# Editing a nanobody against the flagellar chaperone FliS

The target is the flagellar secretion chaperone FliS from Paenibacillaceae.

Target sequence: MLSSPLQKYQQSSVKTASPGQLVVMLYDGAIRFVKQGIEAIEHGHIEQANTSLIKAQNVVNELMVTLNFDYPIAAELVRIYEYMIHLLITSNTKKDREPAAEALSYLIDLRESWASIAKPKTSSTTTGMEVRG

Starting nanobody, numbered sequentially along the chain: QVQLVESGGGLVQAGGSLRLSCAASGATSIVDIMTWFRQAPGKEREFVAAVLLKLGITTYLPSVKGRFTISRDNAKNTVYLQMSSLKPEDTAVYYCGGVEGPLVSKPSDVDYWGQGTQVTVSS

The two are predicted to dock like this:
């Protein structure tokens, strides 16, 4: 029985999340992994840099697979995603944070554009922040 | 709260060129895409071109790719459609549109419309 808890989590999230919210979650994950990779490079943690940047690449690939090609911009987004993957691979190969920083800037810009679609349209929808102390 | 005003339409001979402008005003920071659609007499409004403003990514209707260029002037909140090698079938009312979010393909995806500007291409 593979990934049973993960499968239940993913199924529950899909039932309650809009398509735009799912995409924003993927962008947030990719951004987190790229930031972790950059920090690992800066501190000389080569194994952590490798792991984090590969995870970022996997999330960008996931974003690319989810594209709907009924939208004319999808083909151009594929090119941008491919370029970001190239940047992340280059950053990891050379252990140079600059290509990863460039990819990060694109991820942040795209995330903000997708966030416009993900916002709840109903006045009663709240994903409130809860503090559990 | 976003207003769009097109200009630059007119009558032009086949093979000629024309540049349309779309000036945006109001709460323009919420607009992620500026787009052009067109509507020929008796036809549905169809997608022509779009630019995703933050990254400058452009897309085009295949039949106009290579002949039309969408561009922007960030300082003036203005988007242009440079049309060249115009054909009689390009005759239409051209509409500027603004979209919140990174996707547009059909009129229902557009959040803000301009009034339209007539382009007529004579043979």
């Amino acid at each position: 029985m593979l990934s049973s808890p993960l499968q239940k989590y993913q199924q529950s999230s899909v039932k309650t999340a809009s398509p735009g919210q799912l995409v924003v979650m993927l962008y947030d994950g990719a951004i987190r992994f790229v930031k972790q990779g950059i920090e690992a490079i800066e501190h000389g943690h080569i194994e952590q840099a490798n792991t984090s940047l590969i995870k970022a690449q996997n999330v960008v690939n996931e974003l690319m697979v989810t594209l709907n090609f009924d939208y004319p911009i999808a083909a151009e987004l594929v090119r941008i995603y491919e370029y970001m993957i190239h940047l992340l691979i280059t950053s990891n190969t050379k252990k140079d944070r600059e290509p990863a920083a460039e990819a990060l800037s694109y991820l942040i810009d795209l995330r903000e554009s997708w966030a416009s679609i993900a916002k709840p349209k109903t006045s009663s929808t709240t994903t409130g922040m809860e503090v559990r102390g | 709260q976003v207003q769009l005003v097109e200009s630059g339409g007119g009558l032009v001979q086949a093979g000629g060129s024309l540049r349309l402008s779309c000036a945006a005003s109001g709460a323009t920071s919420i607009v992620d895409i500026m787009t052009w659609f067109r509507q020929a007499p008796g036809k549905e409004r169809e997608f022509v071109a779009a630019v995703l403003l933050k990254l400058g990514i452009t897309t085009y209707l295949p039949s106009v790719k290579g002949r039309f260029t969408i561009s922007r002037d960030n300082a003036k909140n203005t988007v242009y459609l440079q049309m060249s090698s115009l054909k009689p079938e390009d005759t239409a009312v051209y509409y500027c549109g603004g979209v919140e979010g990174p996707l547009v393909s059909k009129p229902s995806d557009v959040d803000y419309w301009g009034q339209g500007t007539q382009v007529t291409v004579s043979s």

All structures and binding outcomes here are computational predictions, not measurements.

## 1. S105->E

The nanobody's S105, in CDR3, rests against target Y71. With glutamate there, the mutant is expected to be a much weaker binder than its parent, the starting design. It has no reliable placement on FliS, so I can only suggest that a longer, charged side chain sits poorly against the aromatic ring. Serine stays.

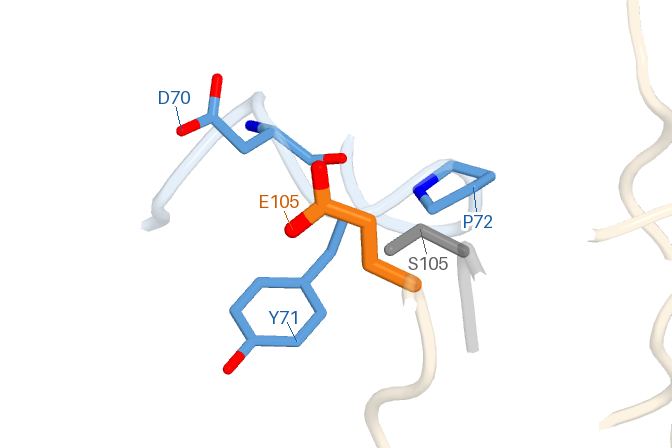
S105->E, with the old side chain in gray, the new one in orange, and target D70, Y71 and P72 in blue. In every panel, a dashed line is a polar contact in that particular model; the text goes by what most predictions agree on, which may be fewer bonds.

## 2. L55->P

In CDR2, L55 lies against Y106 and L110 on a target helix. Proline is expected to make a much stronger binder, and this mutant becomes the parent. P55 keeps both partners, while binder D32 loses its hydrogen bond to target S113, so the contacts don't explain the gain. Proline may hold the loop in a suitable turn while still offering a nonpolar surface.

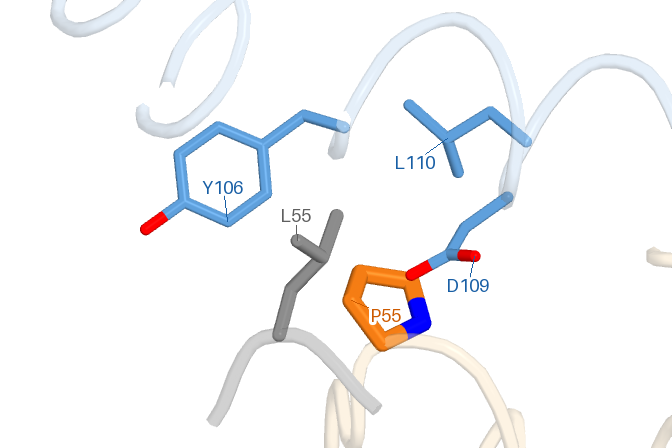
L55->P beside target Y106, D109 and L110.

## 3. G101->T

G101 in CDR3 only grazes target S113, S116 and I117. A threonine here is expected to give a much weaker binder, so glycine stays. T101 meets target I117, and hydrogen bonds appear from binder K54, T59 and E100 to target S113, P72 and S116 respectively, though T59 loses contact with target E76. Perhaps a branched residue strains the loop by more than those bonds repay.

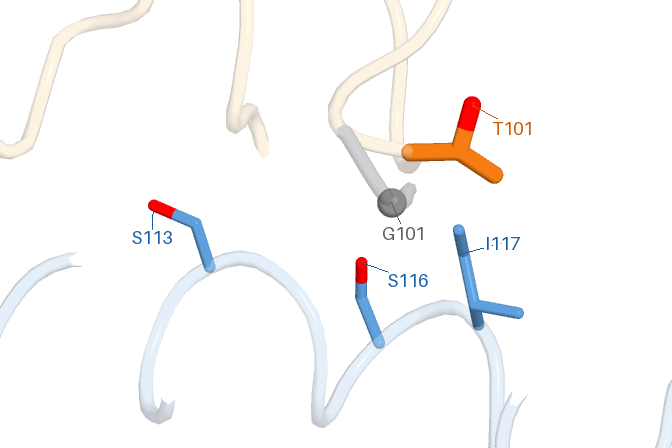
G101->T with target S113, S116 and I117.

## 4. L52->Y

L52 in CDR2 makes a hydrophobic contact with target I73. The tyrosine mutant is expected to be a far weaker binder than the parent and is dropped. No dependable bound arrangement emerges. The likely trouble is a large, rigid ring in a space that suits leucine.

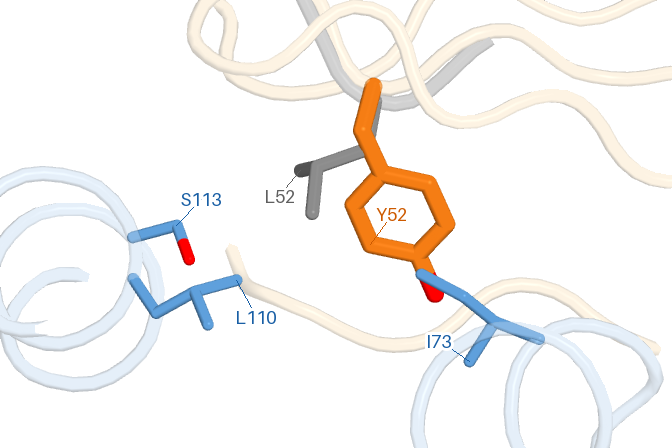
L52->Y laid onto the parent's pose, near target I73, L110 and S113.

## 5. P102->L

P102 in CDR3 nestles against target S113, W114 and I117. When leucine takes its place, a much weaker binder is expected, and the parent keeps proline. The complex is too uncertain to read contacts from. I suspect that the compact ring both fits the helix surface and shapes CDR3, and that leucine's hydrophobicity cannot replace those roles.

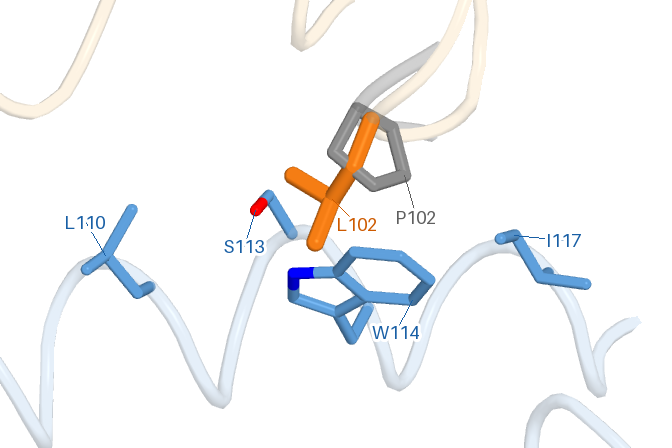
P102->L superimposed on the parent's pose, with target L110, S113, W114 and I117.

## 6. G101->N

This edit puts a polar amide on the binder's G101, which skims target S113, S116 and I117. The result is expected to be a much weaker binder and is set aside. It finds no convincing position on the target. Asparagine lacks threonine's branch next to the backbone, so branching alone cannot explain both results, and there may be little room for a side chain.

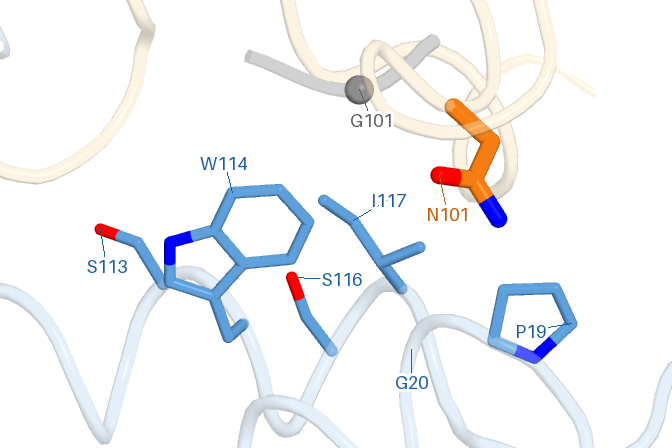
G101->N among target residues including S113, W114, S116 and I117.

## 7. I33->M

I33 in CDR1 has no consistent contact with FliS. With methionine, the nanobody is expected to be a stronger binder, and the parent now carries M33 alongside P55. M33 reaches target I73, and binder L103 gains a contact with target I117. The longer, flexible side chain plausibly fills out a hydrophobic patch that isoleucine could not reach.

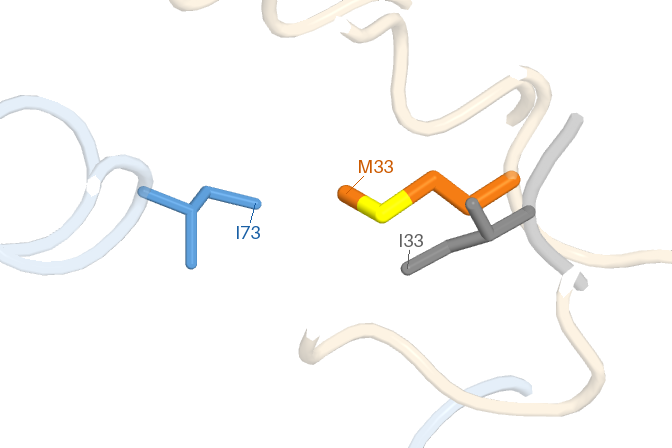
I33->M next to target I73.

## 8. I57->V

I57 in CDR2 touches target I73, E76 and I80, and valine shortens it by one carbon. Predicted binding is about the same, so the parent retains isoleucine. V57 keeps the same partners, suggesting that the extra carbon adds little.

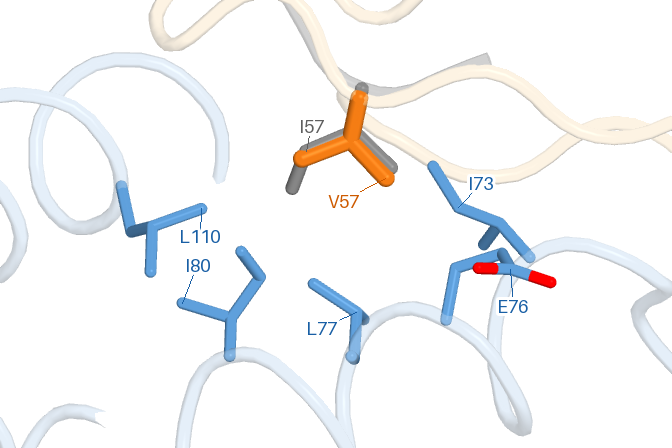
I57->V with target I73, E76, L77, I80 and L110.

## 9. G101->A

Alanine adds just a methyl group to the binder's G101, in glancing contact with target S113, S116 and I117. This mutant is expected to be a far weaker binder and is not kept. A101 meets target I117 and the backbone of binder K54 hydrogen-bonds to target S113, but binder P55 and L103 lose target Y106 and I117 respectively. Even a methyl may shift the loop, through crowding or by restricting backbone angles open to glycine.

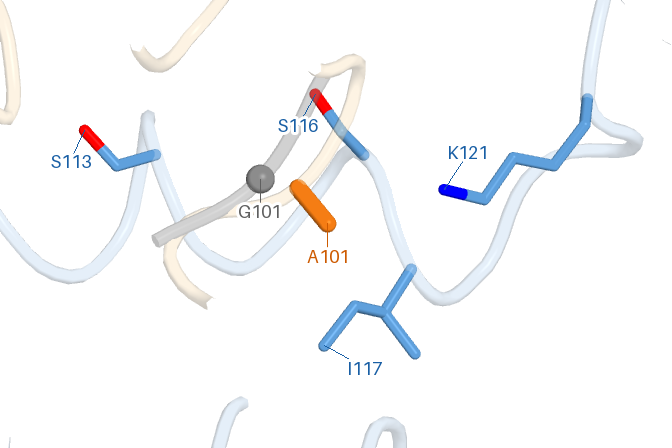
G101->A near target S113, S116, I117 and K121.

## 10. A27->H

A27 in CDR1 makes no lasting contact with the target. The histidine mutant is expected to be neither a stronger nor a weaker binder, and the parent stands. H27 finds no steady partner either, probably because it lies outside the binding surface.

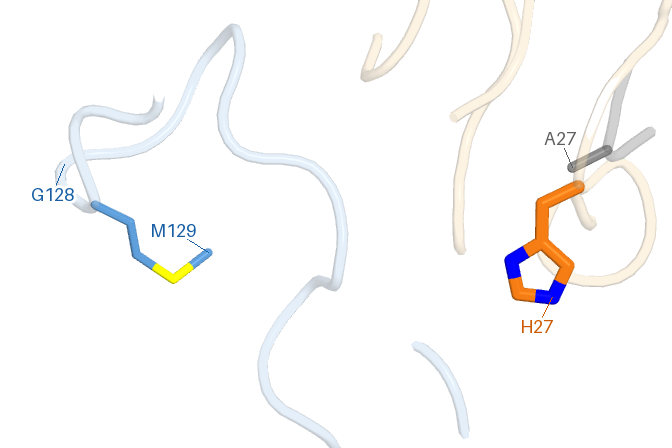
A27->H with target G128 and M129.

## 11. L52->F

Here phenylalanine replaces the CDR2 leucine that leans on target I73. A much weaker binder is expected, so L52 stays. As with tyrosine, the nanobody cannot be placed with confidence. Since phenylalanine has no hydroxyl, the bulk or flat shape of the ring is the likelier problem in both mutants.

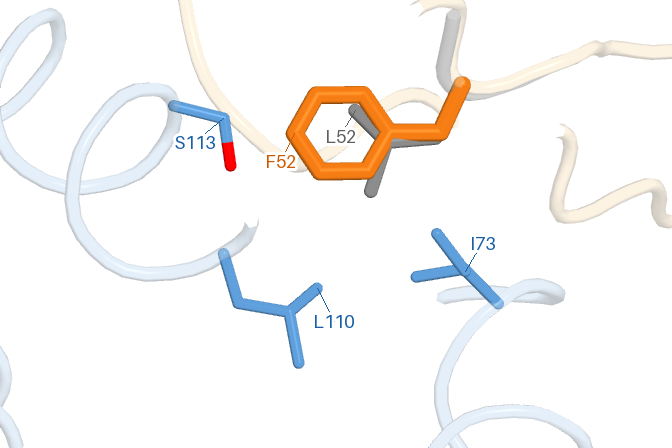
L52->F laid onto the parent's pose, beside target I73, L110 and S113.

## 12. L103->F

L103 in CDR3 sits among target Y71, W114 and I117. Phenylalanine is expected to make the nanobody a much weaker binder, and leucine is retained. F103 keeps target Y71 and W114 but trades I117 for I73, while the backbone of binder K54 gains a hydrogen bond to target S113. Aromatic neighbours can welcome another ring, but this site seems to fit leucine's shape better.

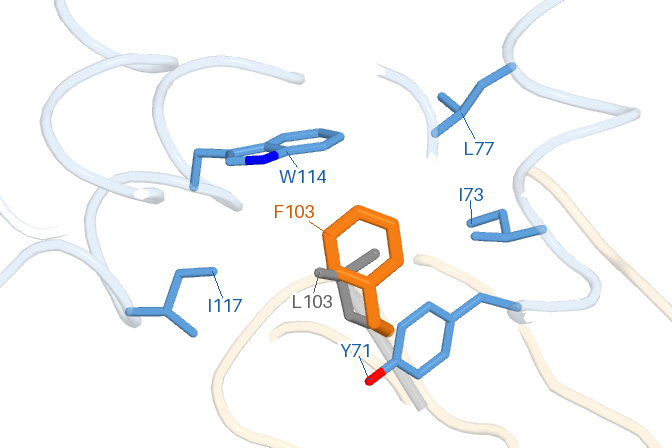
L103->F among target Y71, I73, L77, W114 and I117.

## 13. Y112->F

The binder's Y112, at the end of CDR3, has no regular partner on FliS, and this edit removes its hydroxyl. The mutant is expected to bind about as well as the parent, which stays unchanged. F112 brushes target T122, while binder E100 contacts target K121 and hydrogen-bonds to T122. Those contacts lie toward the target's C-terminus, which may be too mobile to reward them.

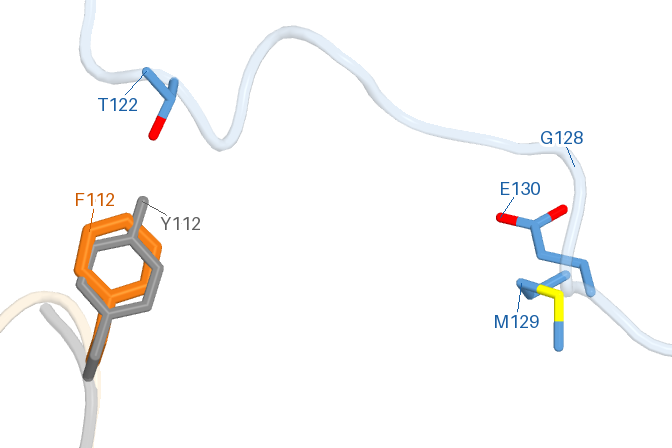
Y112->F with target T122, G128, M129 and E130.

## 14. D109->V

The nanobody's own D109, in CDR3, makes only a faint contact with target Y71. With valine it is expected to be a far weaker binder, so aspartate stays. No trustworthy complex emerges, and so slight a contact does not explain the loss. The aspartate may help maintain the shape of CDR3.

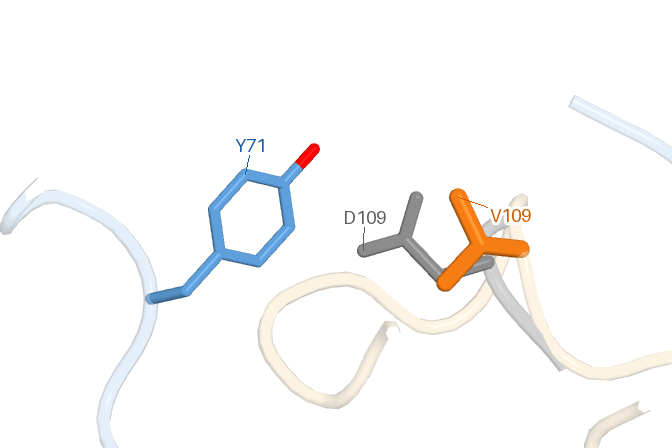
Binder D109->V superimposed on the parent's pose, near target Y71.

## 15. G101->N

Asparagine now replaces G101 in the parent carrying M33, where the glycine lightly touches target S113, S116 and I117. The mutant is again expected to be a much weaker binder and is discarded. Its placement remains uncertain, so M33 apparently does not offset the cost of a side chain here.

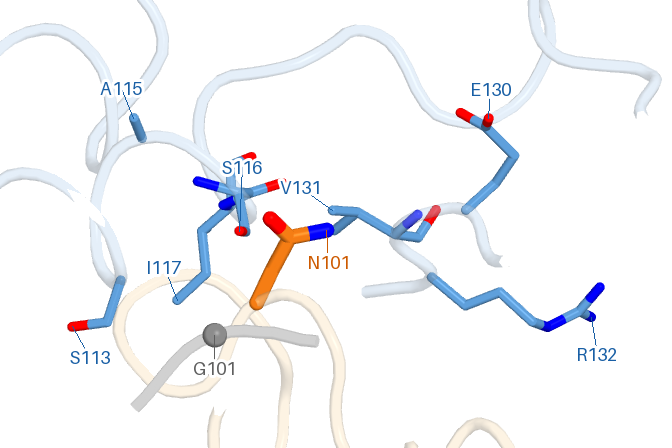
G101->N laid onto the parent's pose, with target residues including S113, A115, S116 and I117.

## The best design and what FliS wants

The best design carries L55->P and I33->M. It is expected to be a much stronger binder than the starting nanobody, and its interface is predicted with confidence.

Final sequence: QVQLVESGGGLVQAGGSLRLSCAASGATSIVDMMTWFRQAPGKEREFVAAVLLKPGITTYLPSVKGRFTISRDNAKNTVYLQMSSLKPEDTAVYYCGGVEGPLVSKPSDVDYWGQGTQVTVSS

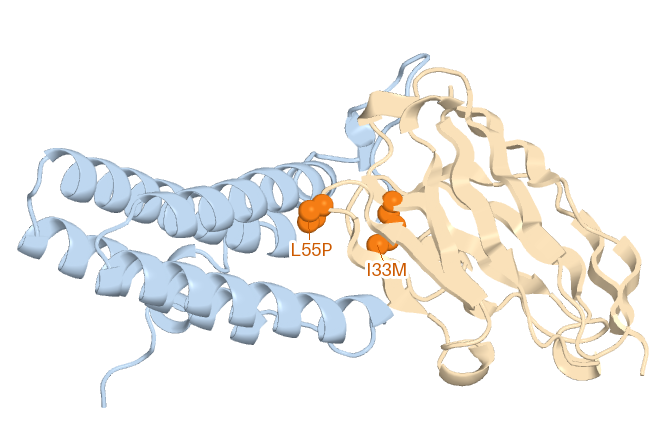
The whole final complex, with FliS in pale blue, the nanobody in pale orange, and the side chains from L55->P and I33->M as orange spheres.

The predictions favor closely fitted, mostly nonpolar side chains against two helical stretches of FliS. On the first, binder M33, L52, I57 and T59 gather around target I73, while binder F47 and S105 cover target P72 and Y71 respectively. On the second, binder P55 lies against target Y106, D109 and L110, and binder P102 and L103 share target W114 and I117. Polar contacts complete the surface: binder D32 hydrogen-bonds to target S116, and binder K54 forms a salt bridge with target E112, though no edit tests either position.

In the nanobody, the predictions favor proline at 55 and 102, methionine's reach at 33, leucine at 52 and 103, and either isoleucine or valine at 57. Positions 27 and 112 tolerate the edits tried, without predicted gain. The changes to avoid are aromatic rings at 52 or 103, glutamate at 105, valine at 109, and probably any side chain at 101. Binder G101 and D109 hardly touch FliS, yet predicted binding falls sharply when they are replaced, so a lightly engaged loop residue is not necessarily free to change.